The target is a SpoVT-AbrB domain-containing protein from Bacillaceae: MVIFTGKTYKNDKGYLYIPVTWREEFNLRSGKVVGIDYKNDCLVIDSKPSREYKQKIDSKGNLTIPLDLREKLHSNNFHIIIEQLEERIILAPILD

The starting binder is a nanobody, numbered sequentially along its chain: EVQLVESGGGVVQPGRSLRLSCAASGFTFSDDKMHWVRQAPGKGLEWIGNIDTGGSTEYNPSLKSLVTISRDDSTNTLYLQMNSLRAEDTAIYYCARQAYDDGYGNGPKITTFSWGKGTLVTVSS

Structure prediction before any mutation:
């Protein structure tokens, strides 16, 4: 099931707040390592070990997006989308 | 290039029906799941429903009795039928393409989304 959270990620800030509901459901507590990949102007985030980048979730529930990835992105604003069964977060660009 | 163009919006009286269209190009429309999403003024996105490649639909439970999604793969067009419109249905309506990429045989890896620019529906008496 795909869930459109109505929340956004802003690339000029460089950190993603993961809503508590999804942190609890996906067992993404502080210190958890997640993987991040880039494809089709989206960022794809989950706990799979094969992802290109690894980042820890901080004590406030934020995830810092590596500068390399931030520089690949063309938009500053992204919808936060959840693939619930895959336990995956997708950042999809907002058009203009 | 991927393009999604919504149309059919406008001003409509409460209680009326409206059919929105989304014209798709730049990808194989029949291979992708398609969604309708809306954004009312000052609010976040609200998911309306989807239709998959086999024609099966899912709907937001709060809207299920009011909306119908269909697709025509021969014309690359997605449709949203809305009935018994209310003032709270005033929003920009977007179609969205859900593209699935299996990561070159490494198993299910990546879903991405493409969006149209939306079409405004205003329900006003």

Every structure and every effect on binding described here comes from computation, not experiment.

The first mutant puts glutamine in place of Gly103, in the binder's CDR3 loop. Here the mutation keeps predicted binding steady, and the starting design remains the current lead. Gly103 has no consistent contact with the target, so there may be little to disturb, though the mutant cannot be placed reliably enough to check.

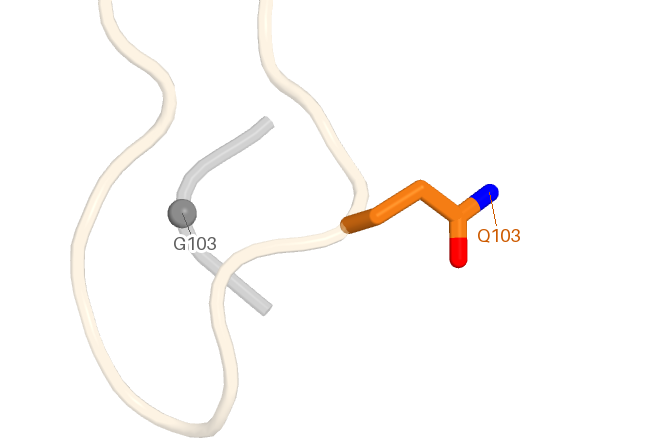
Glutamine (orange) in place of Gly103 (gray), laid onto the earlier pose, with no target residue (blue in other close-ups) near enough to draw. Dashes in these pictures mark polar contacts in a single prediction; the description keeps to bonds found in a majority of the models.

With tyrosine in place of Phe113 in CDR3, predicted binding moves in neither direction, and the mutation is not kept. Phe113 sits against a hydrophobic patch on the target's strands, made of Val2, Phe4, Ile81 and Ile90. Tyrosine's placement is uncertain, but its aromatic ring could plausibly cover the same surface.

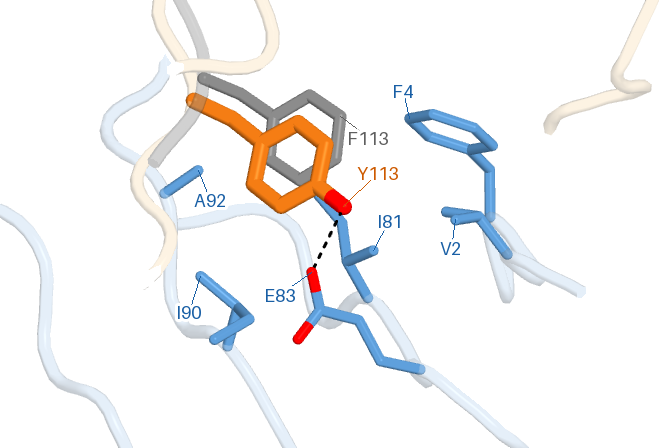
Tyrosine in place of Phe113, with target residues including Val2, Phe4, Ile81 and Ile90.

Putting tyrosine in place of Lys109 and valine in place of Phe113 should make binding weaker, so both are dropped. In the current lead, Lys109 makes a backbone hydrogen bond to the target's Arg51, while Phe113 covers the hydrophobic patch. Valine may be too short to replace that ring, but the mutant's geometry is unresolved and either mutation could be responsible.

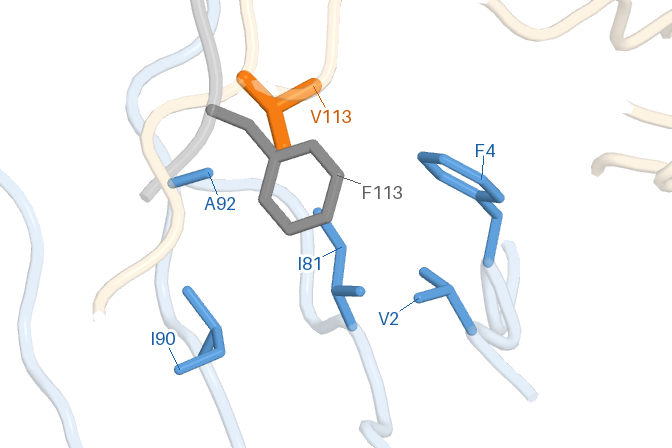
Valine in place of Phe113, with the target's Val2, Phe4, Ile81, Ile90 and Ala92.

Here phenylalanine in place of Gln98, early in CDR3, leaves predicted binding about level, and the current lead stands. Gln98 only grazes the target's Val2 and Glu83. No dependable structure shows where the ring goes, but extra hydrophobic bulk at this margin seems to bring no net benefit.

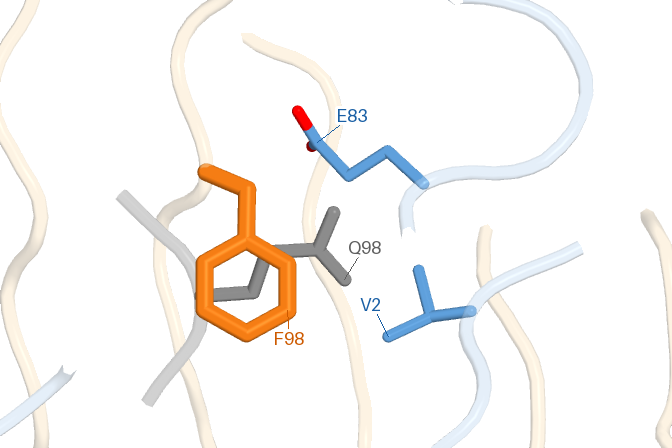
Phenylalanine in place of Gln98, with the target's Val2 and Glu83.

For isoleucine in place of Thr111 in CDR3, the predicted direction of binding is downward, and threonine stays. Thr111 hydrogen-bonds to the target's Glu83 while resting against both Glu83 and Ile90, a mixed site suited to its hydroxyl and methyl groups. Isoleucine has no hydroxyl to offer the carboxylate, a likely cause of the loss, although its position is uncertain.

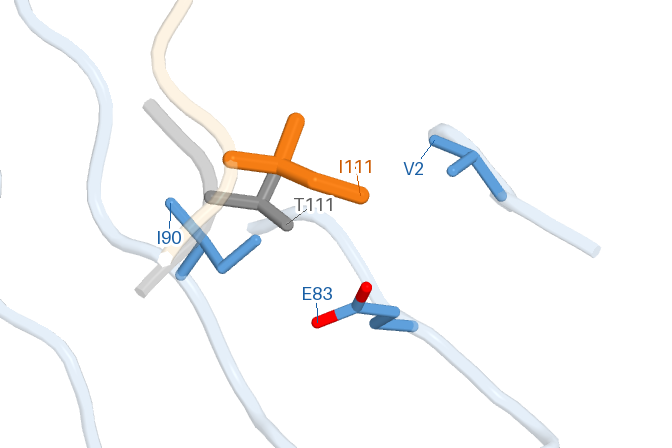
Isoleucine in place of Thr111, with the target's Val2, Glu83 and Ile90.

Giving CDR3 glutamate in place of Pro108 should make binding tighter, and this mutant becomes the current lead. Where proline had no lasting contact, glutamate forms salt bridges with the target's loop residues Lys48 and Arg51. Elsewhere, binder Tyr104 meets target Asp37, and the binder's framework Trp115 gains contact with target Ala92 and a hydrogen bond to the backbone of Pro93. Binder Lys109 loses its bond to Arg51. Charge pairing may help here, but with so much else adjusting, it does not follow that the position needs an acid.

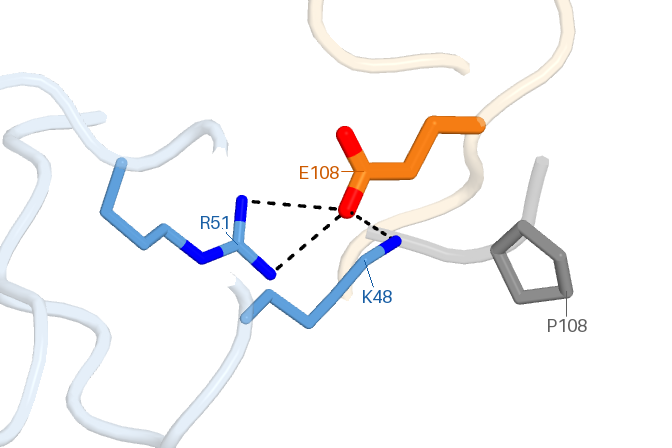
Glutamate in place of Pro108, with the target's Lys48 and Arg51.

Here glutamine in place of Gly103, together with proline in place of Lys109, raises predicted binding, and both are carried forward. Lys109 had been just brushing the target's Arg88; proline restores the backbone hydrogen bond to target Arg51. Gln103 makes no stable contact, giving up a backbone bond that glycine had formed with target Lys39. Binder Tyr104 now lies against Lys39 and hydrogen-bonds to the backbone of target Tyr38, while binder Glu108 loses its salt bridge to Arg51 and Trp115 leaves target Phe4. Proline may stiffen the loop in a useful shape. Glutamine alone was neutral, but in a different background, so the credit stays with the pair.

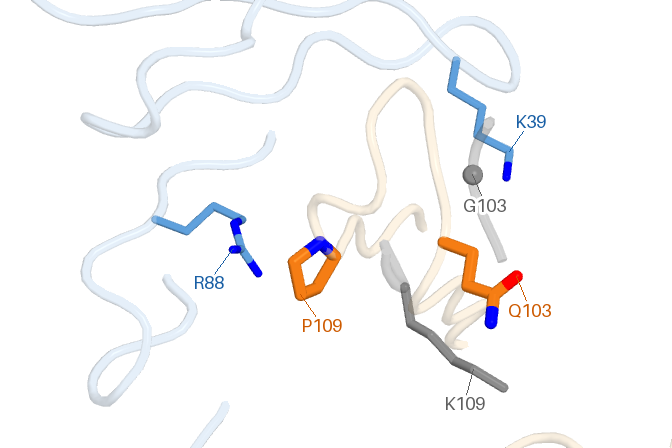
Proline in place of Lys109 and glutamine in place of Gly103, with the target's Lys39 and Arg88.

With valine in place of Thr111, predicted binding goes sharply downward, and the current lead is unchanged. Valine is nearly the same shape as threonine and still touches the target's Glu83 and Ile90, but the hydrogen bond to Glu83 is gone. Binder Tyr104 also loses its contacts with target Asp37, Tyr38 and Lys39, although binder Asp101 settles against Lys39. Since the local packing survives, the hydroxyl appears to be what matters at this position.

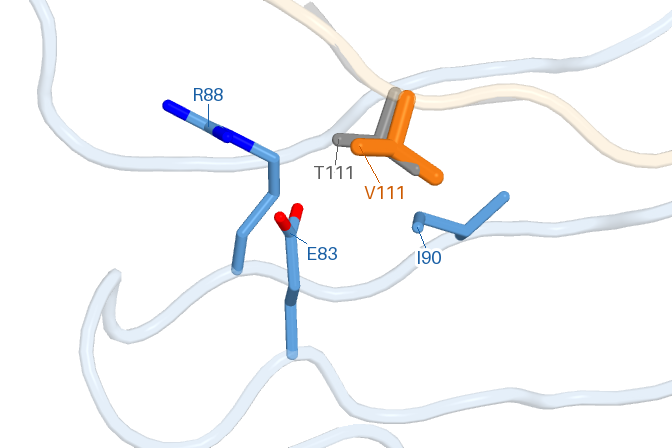
Valine in place of Thr111, with the target's Glu83, Arg88 and Ile90.

Introducing arginine in place of Glu108 and glycine in place of Ile110 should make binding much weaker, and neither is kept. In the current lead, Glu108 leans on the target's Lys48, and Ile110 on its Lys39 and Val44. The mutant has no trustworthy pose. Arginine could be repelled by the basic target loop, and glycine removes a packing side chain while loosening the backbone, but these effects cannot be separated.

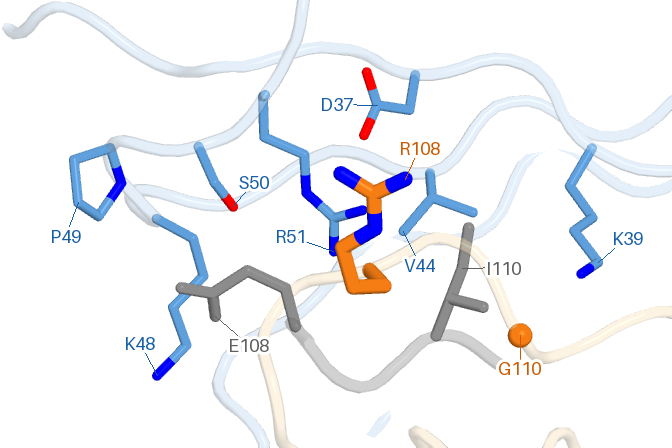
Arginine in place of Glu108 and glycine in place of Ile110, with target residues including Lys39, Val44, Lys48 and Arg51.

Here asparagine in place of Ile110 and serine in place of Thr112 lower predicted binding greatly, so the pair is set aside. Asn110 stays against the target's Lys39 and hydrogen-bonds to Arg51, but loses Val44. Ser112 keeps threonine's contacts with target Asn40 and Cys42, but no longer reaches Lys39. Binder Tyr104 also disengages. New contacts from binder Gln98, Asp101 and Trp115 to target Glu83, Lys39 and Phe4, respectively, do not compensate, which suggests that added hydrogen bonds are a poor exchange for nonpolar packing along this stretch.

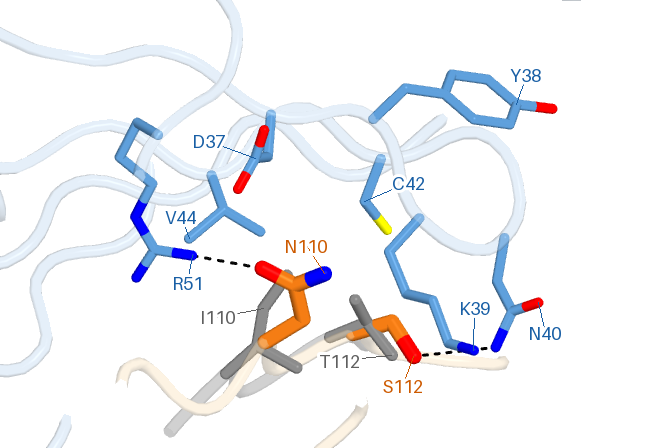
Serine in place of Thr112 and asparagine in place of Ile110, with target residues including Lys39, Asn40, Cys42, Val44 and Arg51.

For valine in place of His35 in CDR1, combined with glutamate in place of Pro109, the predicted direction is steeply downward, and the current lead holds. His35 rests on the target's Phe4, and Pro109 supplies the backbone bond to its Arg51. Valine may cover Phe4 less well, and glutamate gives up proline's rigidity. Without a reliable structure or either single mutant, both explanations are tentative.

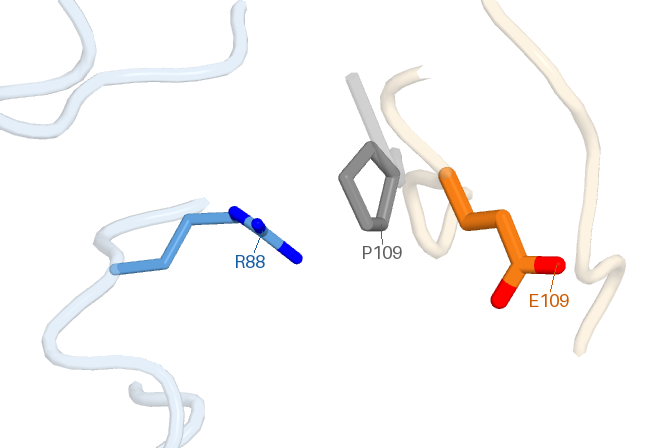
Glutamate in place of Pro109, with the target's Arg88.

Putting alanine in place of Tyr104 and tyrosine in place of Thr111 should weaken binding considerably, and both are discarded. Tyr104 lies along the target strand from Asp37 to Lys39, where alanine could offer little. Tyrosine at 111 retains a hydroxyl, but probably carries it too far out to reproduce threonine's bond to target Glu83. The new contacts are unknown, and either mutation may account for the loss.

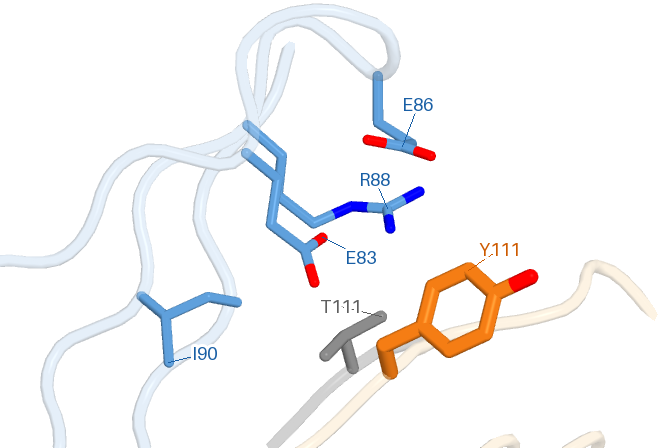
Tyrosine in place of Thr111, with the target's Glu83, Glu86, Arg88 and Ile90.

Here serine in place of Thr112, now on its own, lowers predicted binding, so threonine is retained. Serine preserves the hydrogen bond to the target's Asn40 and the contacts with Lys39 and Cys42, but stops packing against Asn40. Both mutants carrying Ser112 lose some packing at this site, suggesting that threonine's methyl group helps fill it.

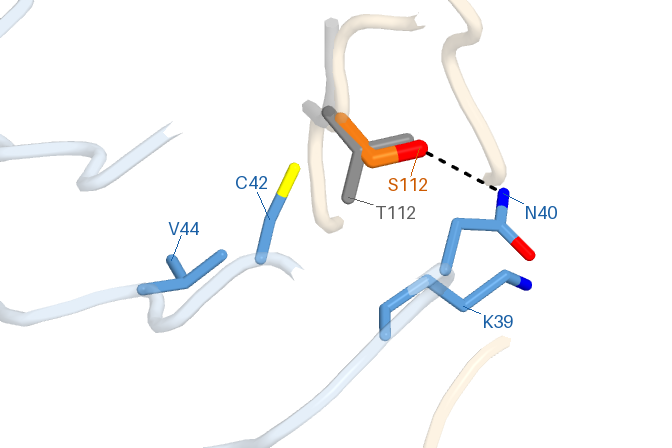
Serine in place of Thr112, with the target's Lys39, Asn40, Cys42 and Val44.

With tryptophan in place of Tyr104 and proline in place of Glu108, predicted binding moves upward, making this mutant the current lead. Glu108 had been touching only the target's Lys48, whereas proline fits against Lys48, Ser50 and Arg51. The same proline made no regular contact in the starting design, so its role seems to depend on its neighbors. Trp104 does not maintain tyrosine's contacts with target Asp37 through Lys39, and binder Ile110 loses target Val44. The contacts alone do not explain the net gain, and neither mutation is isolated.

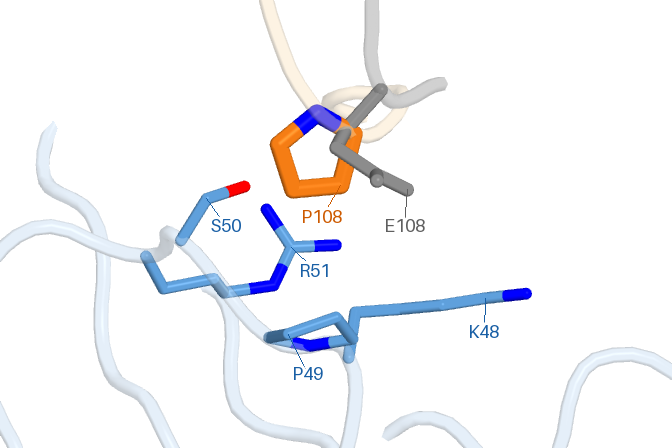
Proline in place of Glu108, with the target's Lys48, Pro49, Ser50 and Arg51.

Giving the binder aspartate in place of Pro109 should make binding far weaker, and proline stays. The backbone bond to the target's Arg51 gives way to a salt bridge with Lys39, but the aspartate also lies near the like charge of target Glu83. The pose shifts: binder His35 leaves target Phe4, and binder Pro108 leaves Lys48 and Ser50. In exchange, binder Trp104 reaches target Lys39, and binder Ile110 meets Ile81 and Glu83. Repulsion and a less constrained loop plausibly outweigh the new salt bridge.

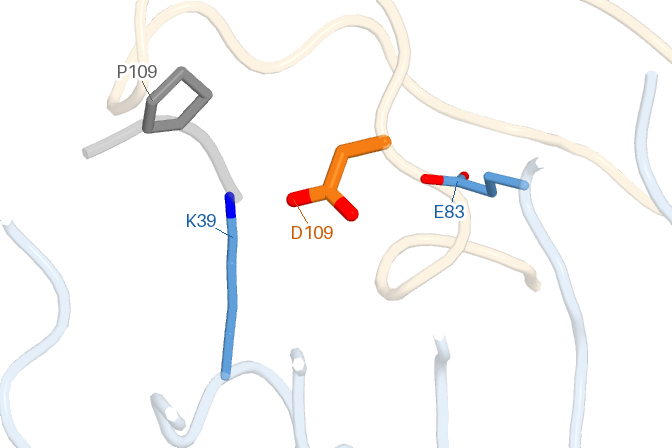
Aspartate in place of Pro109, with the old binder laid onto the new pose and the target's Lys39 and Glu83 drawn.

Here alanine in place of Pro108 raises predicted binding and is carried into the current lead. Alanine touches only the target's Lys48, giving up Ser50 and Arg51. However, binder Trp104 now lies against target Asp37 and Lys39 and hydrogen-bonds to the backbone of Tyr38. A reasonable inference is that relaxing one of two consecutive prolines lets the loop seat its tryptophan, so the benefit appears away from the mutation itself.

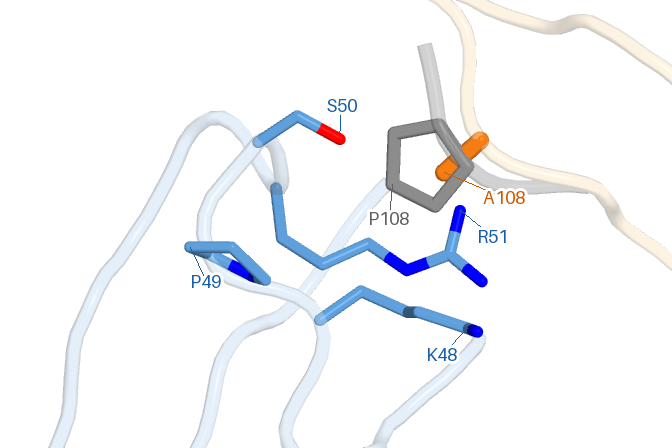
Alanine in place of Pro108, with the target's Lys48, Pro49, Ser50 and Arg51.

For tyrosine in place of Trp104 together with valine in place of Thr111, predicted binding falls a long way, and neither is adopted. Valine again keeps the packing against the target's Glu83 and Ile90 without the hydrogen bond. Tyr104 holds none of tryptophan's contacts, while binder Trp115 picks up target Leu95. Valine's earlier loss on its own makes it the likelier cause, though tyrosine may contribute.

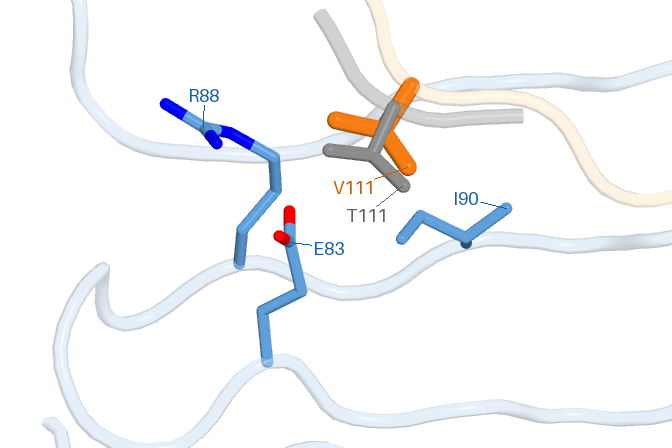
Valine in place of Thr111, with the target's Glu83, Arg88 and Ile90.

The best design overall carries glutamine in place of Gly103, tryptophan in place of Tyr104, alanine in place of Pro108 and proline in place of Lys109, and is predicted to bind far better than the start: EVQLVESGGGVVQPGRSLRLSCAASGFTFSDDKMHWVRQAPGKGLEWIGNIDTGGSTEYNPSLKSLVTISRDDSTNTLYLQMNSLRAEDTAIYYCARQAYDDQWGNGAPITTFSWGKGTLVTVSS

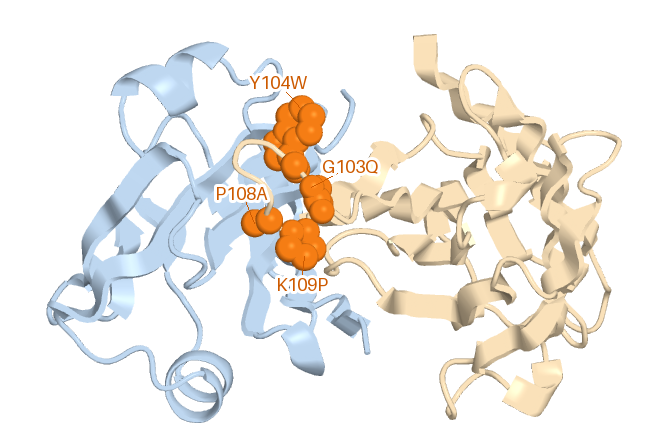
The final complex, with the target pale blue, the binder pale orange and the side chains that differ from the start as orange spheres.

The predictions, which are confident for this interface, favor a binder anchored by CDR3 positions 109 to 113. They prefer proline at 109, with its backbone bond to target Arg51, and hydrophobic isoleucine at 110 against target Lys39 and Val44. Threonine suits both 111 and 112, combining close packing with hydrogen bonds to target Glu83 and Asn40, respectively. Position 113 appears to want an aromatic ring over the hydrophobic patch, with phenylalanine and tyrosine about equal.

Around that core, the favored design covers target Phe4 with binder His35, Val37 and Trp47, and target His79 with binder Leu45 and Trp115, the latter also bonding to the backbone of target Pro93. Binder Asp101 pairs with target Lys39, Asn106 bonds to the backbone of target Ser50, and an aromatic residue at 104 lies along the Asp37 strand. Position 108 depends on context, with alanine preferred to proline alongside Trp104 and Pro109. The predictions argue against nonpolar replacements for Thr111, trimming Thr112 to serine, and an acid at 109. Shrinking Ile110 or Phe113 also looks unfavorable, though that evidence comes only from paired mutations.